Engineer: The target is a DUF433 domain-containing protein from a Chloroflexota bacterium: METITNEQLYSEIETIKREVRQLRETVTQYQVAPVVHPYIIRVEGVQGGEPITRNSYISVRTIVEQTRLGVTPDEFVKGHPPMALAEYYDALSYYHDHTDEMEKIIQGHRDALVEVIEISKRFAKPKA

The starting design is a 63-residue minibinder: QRRRRRRRNRELKLLAARDLAYKILRFYRELKESGEFSDEELEEIFMQFVQGLRQFLRRYFYF

Folding the sequences together gives this model.
Amino acid sequence: METITNEQLYSEIETIKREVRQLRETVTQYQVAPVVHPYIIRVEGVQGGEPITRNSYISVRTIVEQTRLGVTPDEFVKGHPPMALAEYYDALSYYHDHTDEMEKIIQGHRDALVEVIEISKRFAKPKA
Amino acid sequence: QRRRRRRRNRELKLLAARDLAYKILRFYRELKESGEFSDEELEEIFMQFVQGLRQFLRRYFYF
Repeated sequence: METITNEQLYSEIETIKREVRQLRETVTQYQVAPVVHPYIIRVEGVQGGEPITRNSYISVRTIVEQTRLGVTPDEFVKGHPPMALAEYYDALSYYHDHTDEMEKIIQGHRDALVEVIEISKRFAKPKA
Repeated sequence: QRRRRRRRNRELKLLAARDLAYKILRFYRELKESGEFSDEELEEIFMQFVQGLRQFLRRYFYF
């Protein structure tokens, strides 16, 4: 029966140290990883897959854009039952964590109206 | 106060129009990519959607 050399034992100890360290880091991630934006989901086929509120299915984009126009949180929530203020503020929080993504979505909707108008002008012109 | 409220209402209706336009474009592109329609048929379908958008805008927008 072969005995383990000192080099083999050292190597196995170092492997175990690495595995313990990796497990420790993984457990730490579970313990300090909070639920982020609990009211914001994406549902395939709903609002083109945009981020939406879980209980009222209102897009984060809509909340952000109406807030920019001066619609207050209470006004917005009152107009969109069953939405609660918690969903409204979670949507704003999501926006601030995902600003680049959300600004692209907002710009795409701005561009869409312009494009519809431009296409309709082409189709309305007489064919020569 | 009254001017601010009217301006806000117009901008809110513009946001709704942008949402409708986005849906029109997405549906139009899906139809075009399906290959089931001629260019002339696609044009007619698109212009029917645009007519609906124009009626929505007329009902809610005055400029």

Where do they meet?

Analyst: Binder helix 1 crosses target Q66, L69 and V71, then H109, A112, L113 and V116, with salt bridges to R61, E65, E75 and E115. Binder helix 2 covers target V116, I119, S120 and F123. Every structure and binding effect here is computed, not measured. Each mutant is built on and compared with the baseline, the best design so far.

Engineer: Does L12I/Y22A/R29P/M47E bind less or more avidly than the start?

Analyst: Far less avidly, by prediction. It has no reliable placement, so its contacts are unknown. It removes the binder's ring from target G108, H109 and A112, and the arginine paired with target E115. Proline may also disrupt helix 1, but no swap is isolated.

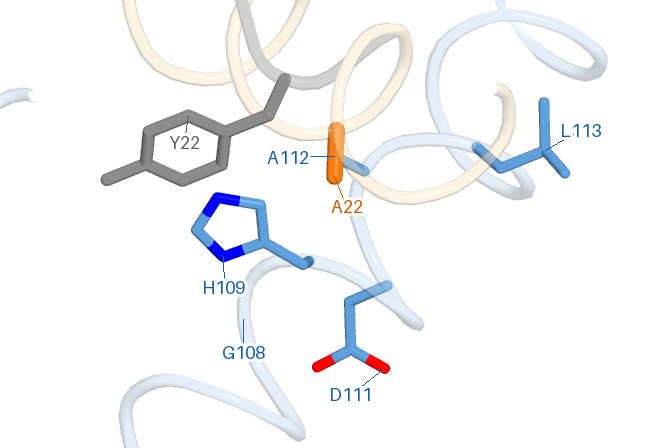
Y22A overlaid on the starting pose near target G108, H109 and A112, with the old side chain gray, the new one orange and target residues blue. The close-ups each come from a single predicted structure, whose polar contacts are dashed; the description keeps to bonds found in a majority of the models.

Engineer: Does R18E/F46L reduce binding?

Analyst: No, predicted binding increases, and this becomes the baseline. Binder position 18 still touches target H109, R110 and L113. Glutamate gives up a salt bridge and faces a like charge at target E65, but may relieve repulsion from R110. Binder L46 keeps target I119 from the phenylalanine's broader patch, while binder V50 picks up target V116. Either swap could be responsible.

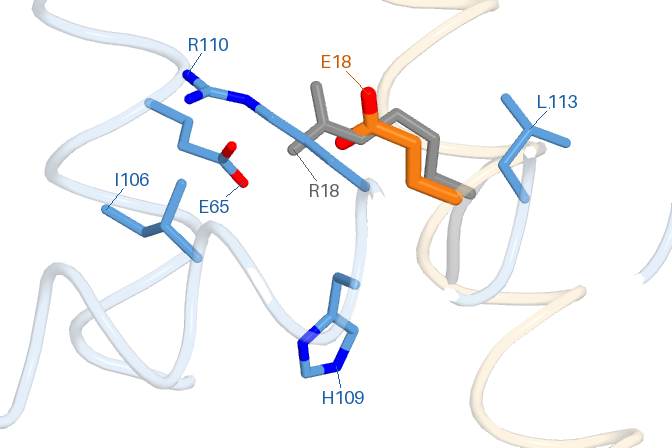
R18E beside target E65, H109, R110 and L113.

Engineer: Does M47E/Q51R retain, exceed or fall short of the baseline's binding?

Analyst: It roughly retains it in the model, so neither swap is kept. Binder E47 rests against target F123 as methionine does, and position 51 has no lasting contact either way. A new salt bridge from binder E43 to target R122 brings no net gain.

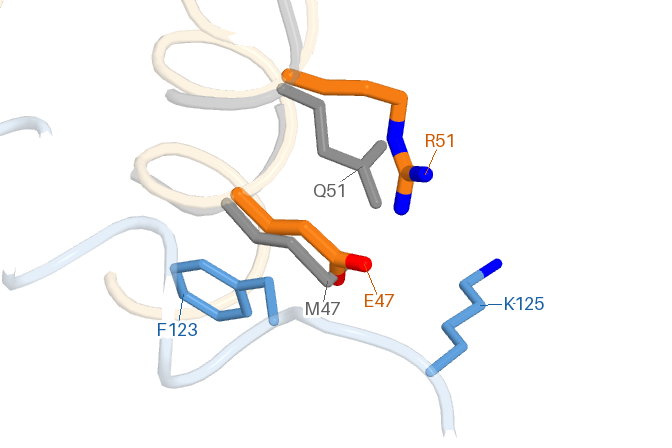
M47E/Q51R near target F123 and K125.

Engineer: How does L14F/L15Q/Y22K/F63E fare?

Analyst: Far worse in the prediction, which finds no dependable complex. In the baseline, binder L15 meets target E65 and L69, binder Y22 covers target A112, and binder F63 reaches target I117. Polar replacements plausibly suit these largely nonpolar contacts poorly.

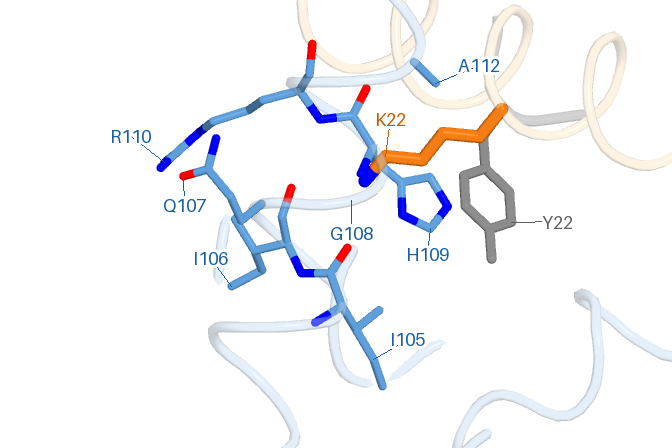
Y22K overlaid on the baseline pose near target G108, H109 and A112.

Engineer: Is E11G/L12I/E18F/A21F affinity-enhancing, affinity-reducing or neutral?

Analyst: Strongly affinity-reducing, as computed, and its docking is uncertain. Binder A21 nestles among target A112, L113 and V116, where phenylalanine may not fit. Glycine also removes a side chain touching target L69 and could loosen the binder's helix.

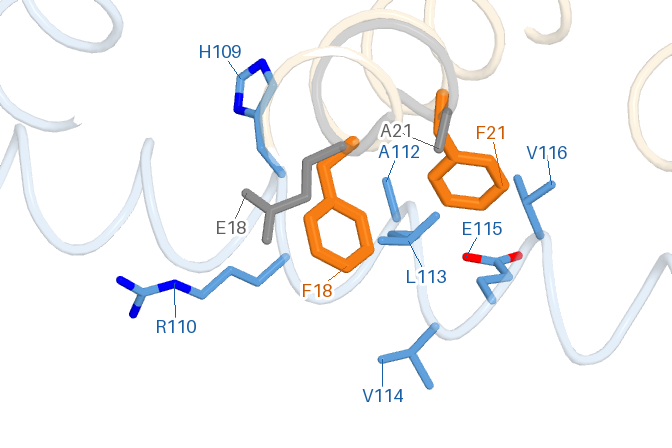
E18F/A21F overlaid on the baseline pose near target R110, A112, L113 and V116.

Engineer: Does A21Y/L25N/L53K/L57I help or hurt?

Analyst: It is predicted to hurt badly, leaving no trustworthy pose. Another ring enters the alanine's space. Binder L25 and L53, which both lean on hydrophobic target V116 in the baseline, turn polar and charged. Crowding and lost nonpolar contact are both plausible causes.

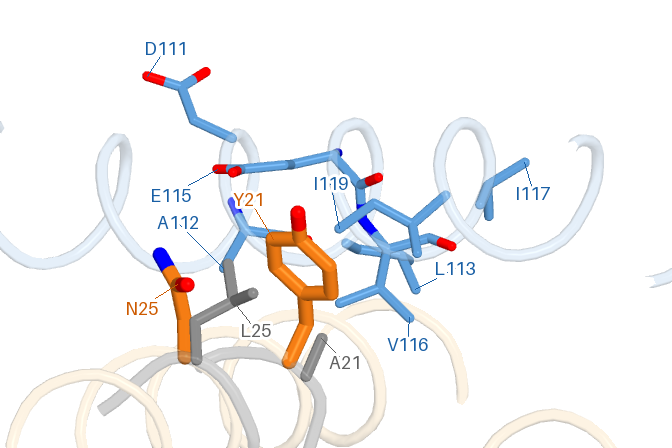
A21Y/L25N overlaid on the baseline pose near target A112, L113, E115 and V116.

Engineer: Does L14M/E18D bind less or more avidly?

Analyst: Less avidly, the model says. Binder position 14 only grazes target L113 either way. Binder D18 keeps the glutamate's neighbours, including the like-charged target E65, and even adds a salt bridge to target R110. The contacts don't explain the drop.

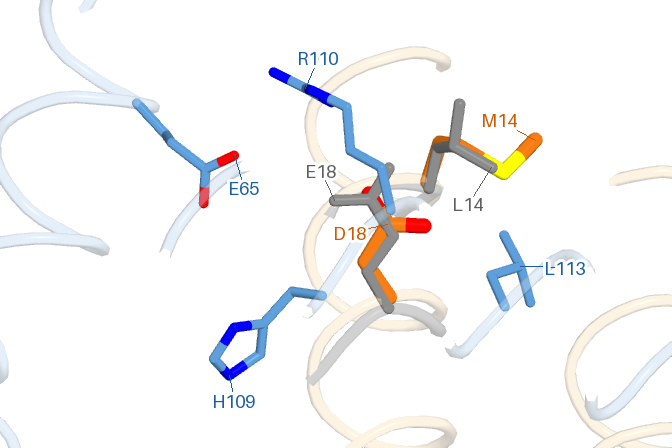
L14M/E18D beside target E65, R110 and L113.

Engineer: Does E18D/A21G reduce binding?

Analyst: Yes, predicted binding falls sharply, and no clear arrangement emerges. The previous mutant carries E18D with a smaller loss, which points toward the glycine. It removes the methyl facing target A112, L113 and V116, and favors a helix less than alanine does.

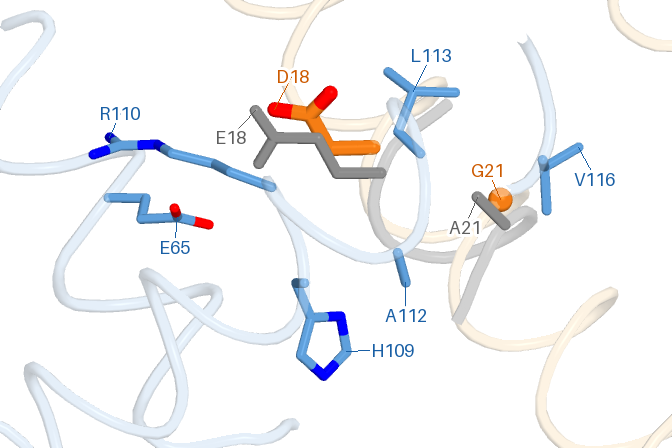
E18D/A21G near target R110, A112, L113 and V116.

Engineer: Does L12T/L46Y/V50E retain, exceed or fall short of the baseline?

Analyst: It falls far short in modelled binding. Binder L12 sits against target Q66, L69 and V71, whereas threonine just brushes Q66 and L69. Binder Y46 spreads beyond target I119 and hydrogen-bonds to the V116 backbone, and binder E50 hydrogen-bonds to target S120. Those gains may be outweighed by replacing valine with a charge beside target V116, and by lost contact with target I117.

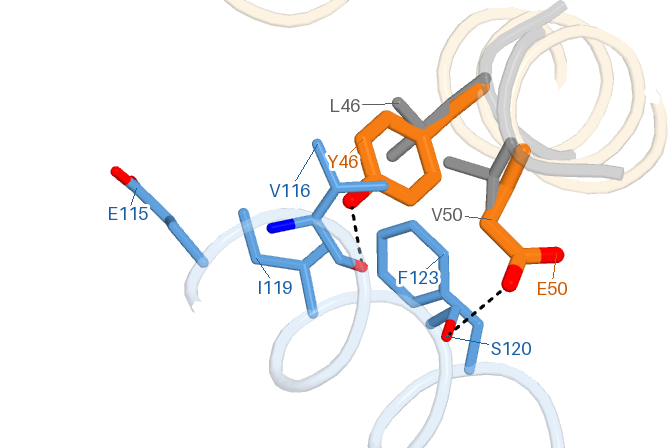
L46Y/V50E beside target V116, I119, S120 and F123.

Engineer: How does L12F/E18P fare?

Analyst: Much worse, by prediction. Binder F12 holds none of the leucine's contacts, and nearby binder R8 loses target L69, G70 and V71. Binder P18 keeps target H109 and L113 but drops R110. A mid-helix proline could distort this whole stretch.

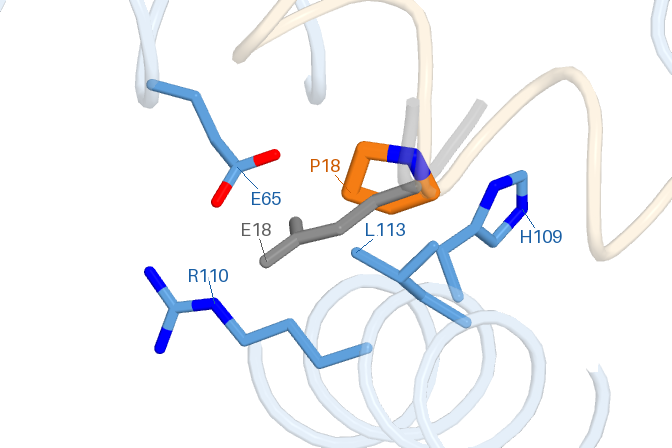
E18P near target E65, H109, R110 and L113.

Engineer: How would you classify A21W/L25F/V50W/F63M?

Analyst: As heavily affinity-reducing in the model, which cannot place it with confidence. In the baseline, binder A21, L25 and V50 all converge on target V116. Enlarging them together probably overfills that space, hydrophobic though the rings are.

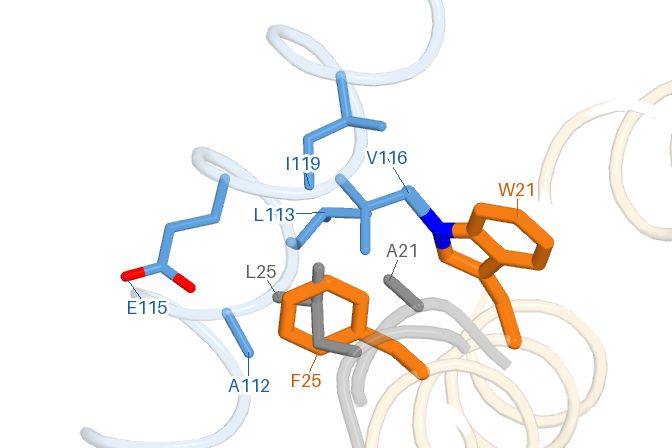
A21W/L25F near target A112, L113, V116 and I119.

Engineer: Does L12I/A16Q/M47E help or hurt?

Analyst: It helps predicted binding, and all three swaps join the baseline. Binder I12 keeps only target Q66 from the leucine's patch, position 16 stays out of steady contact, and binder position 47 still meets target F123. Binder E43 pairs with target R122, but it does so in losing mutants too. The contacts leave this gain unexplained.

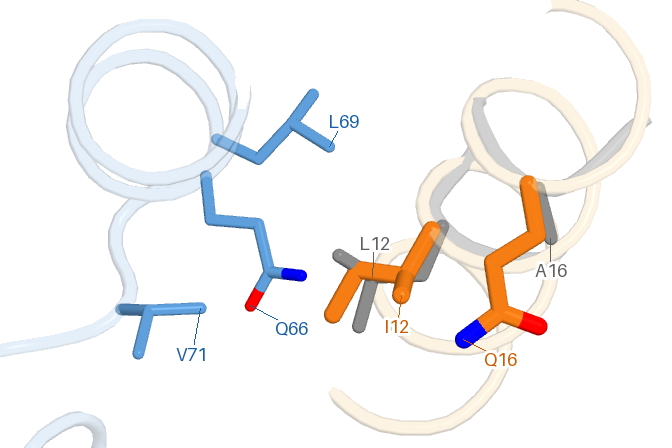
L12I/A16Q near target Q66, L69 and V71.

Engineer: Does L14M/R26Y bind less or more avidly?

Analyst: About equally avidly, as computed, so the baseline stands. Binder M14 skims target L113 as leucine does. Tyrosine loses the arginine's contact with target G48, while binder I24 gains target V116. The G48 contact seems either minor or compensated.

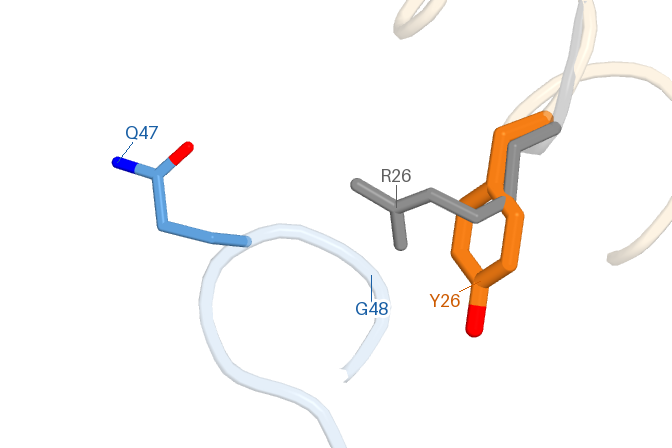
R26Y near target Q47 and G48.

Engineer: Does L14E/Y22A/E33R reduce binding?

Analyst: Yes, it is predicted to. Binder position 14 loses its light touch on target L113, and binder A22 keeps target H109 but not G108 or A112. Position 33 has no stable contact before or after. Thinner nonpolar coverage may contribute, though the swaps can't be separated.

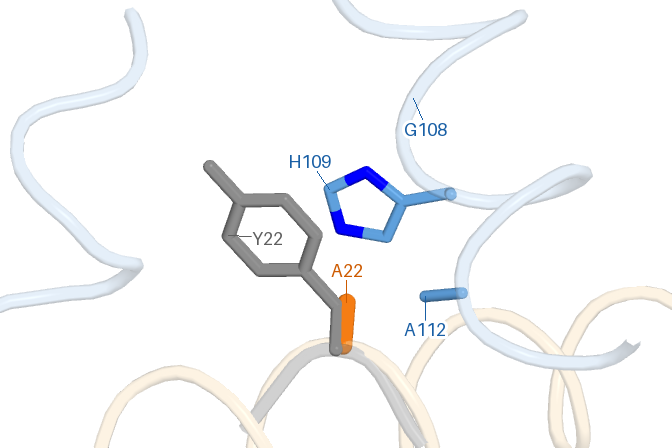
Y22A beside target G108, H109 and A112.

Engineer: Does R8E/E18A retain, exceed or fall short of the baseline?

Analyst: Its expected binding falls short. Binder R8 lies along target L69 and V71, hydrogen-bonds to the G70 backbone and pairs with E75. Glutamate loses all of that and puts a negative charge near target E75, a likely cost. Alanine at binder position 18 also gives up target R110.

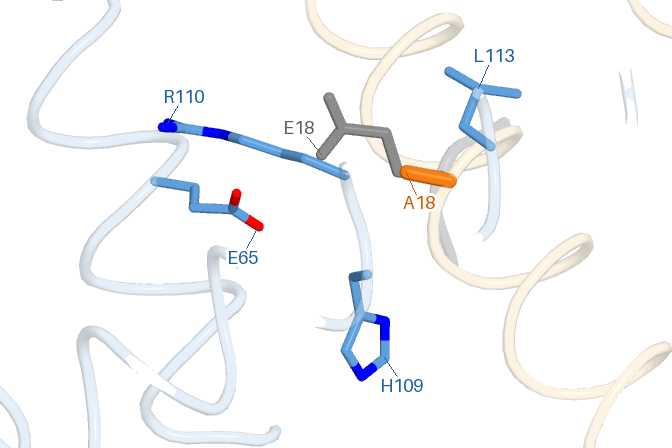
E18A near target E65, H109, R110 and L113.

Engineer: How does R8H/E18Q/K23R/V50A fare?

Analyst: Worse, in the model. Binder H8 hydrogen-bonds to the target L69 backbone but lacks the arginine's bridge to E75, and binder A50 no longer reaches target F123. Binder Q18 keeps its contacts without the like charge near target E65, and position 23 still only brushes target Q47. The losses at binder positions 8 and 50 look the likelier causes.

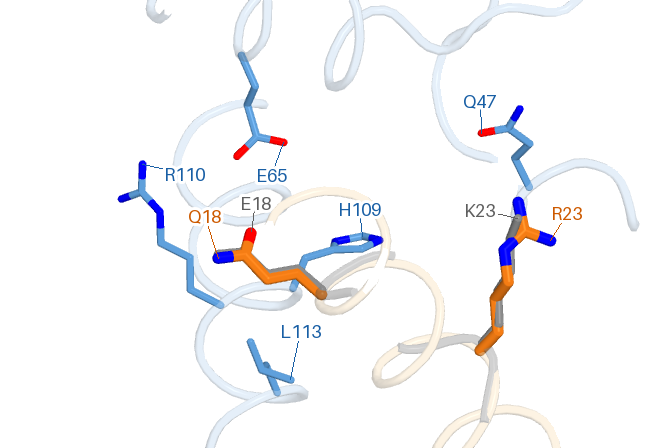
E18Q/K23R near target Q47, E65, H109 and R110.

Engineer: Is Y22A/Q51R/F61V affinity-enhancing, affinity-reducing or neutral?

Analyst: About neutral, by prediction, and the baseline is unchanged. Binder positions 51 and 61 make no lasting contact either way. Binder A22 again keeps only target H109, so the ring seems dispensable here. That casts suspicion on its companions in L14E/Y22A/E33R.

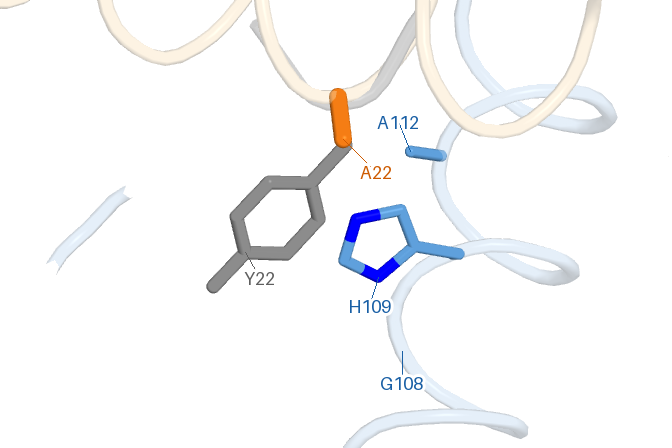
Y22A near target G108, H109 and A112.

Engineer: Does E11Q/L20M/Q51R/R54M help or hurt?

Analyst: It helps computed binding and becomes the baseline. Binder positions 11 and 54 keep target L69 and S120 respectively, and position 20 stays out of contact. Where binder Q51 has no steady partner, arginine now rests on target F123 and hydrogen-bonds to the backbone of F123 and K125. Arginine suits backbone carbonyls, but the earlier Q51R mutants lack these bonds, so the accompanying swaps may enable them.

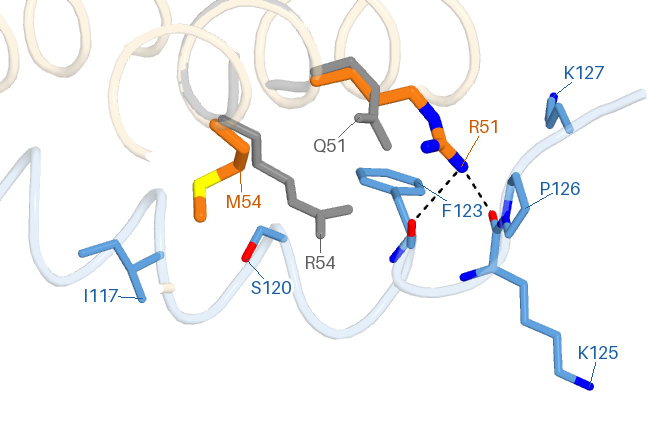
Q51R/R54M beside target S120, F123 and K125.

Engineer: Which design is best overall?

Analyst: That one, which is predicted to bind far better than the start, with a confidently modelled interface. It combines R18E/F46L, L12I/A16Q/M47E and E11Q/L20M/Q51R/R54M: QRRRRRRRNRQIKLLQAEDMAYKILRFYRELKESGEFSDEELEEILEQFVRGLMQFLRRYFYF

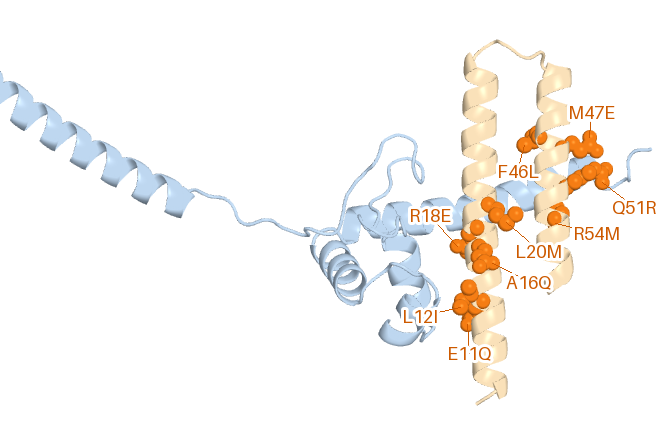
The final complex, with the target pale blue, the binder pale orange and side chains that differ from the start as orange spheres.

Engineer: What does this target want from a binder?

Analyst: The predictions favor modestly sized nonpolar side chains along the target helix from A112 to F123: binder A21, L25, L46, V50, L53 and L57. Alanine at 21 looks especially constrained, since every mutant that enlarges or shrinks it does far worse, though always alongside other swaps.

Around target Q66 and L69, they favor binder I12 and L15, with binder R8 reaching target E75 and binder D19 pairing with target R61. Glutamate is the favored residue at binder position 18, between target E65 and R110. At the other end, binder E43 and E47 pair with target R122 and K127, while binder R51 holds the target backbone.

They argue against proline in helix 1, charge reversal at binder position 8, and crowding target V116 with several rings or burying charges against it. An extra salt bridge or hydrogen bond does not by itself ensure better predicted binding.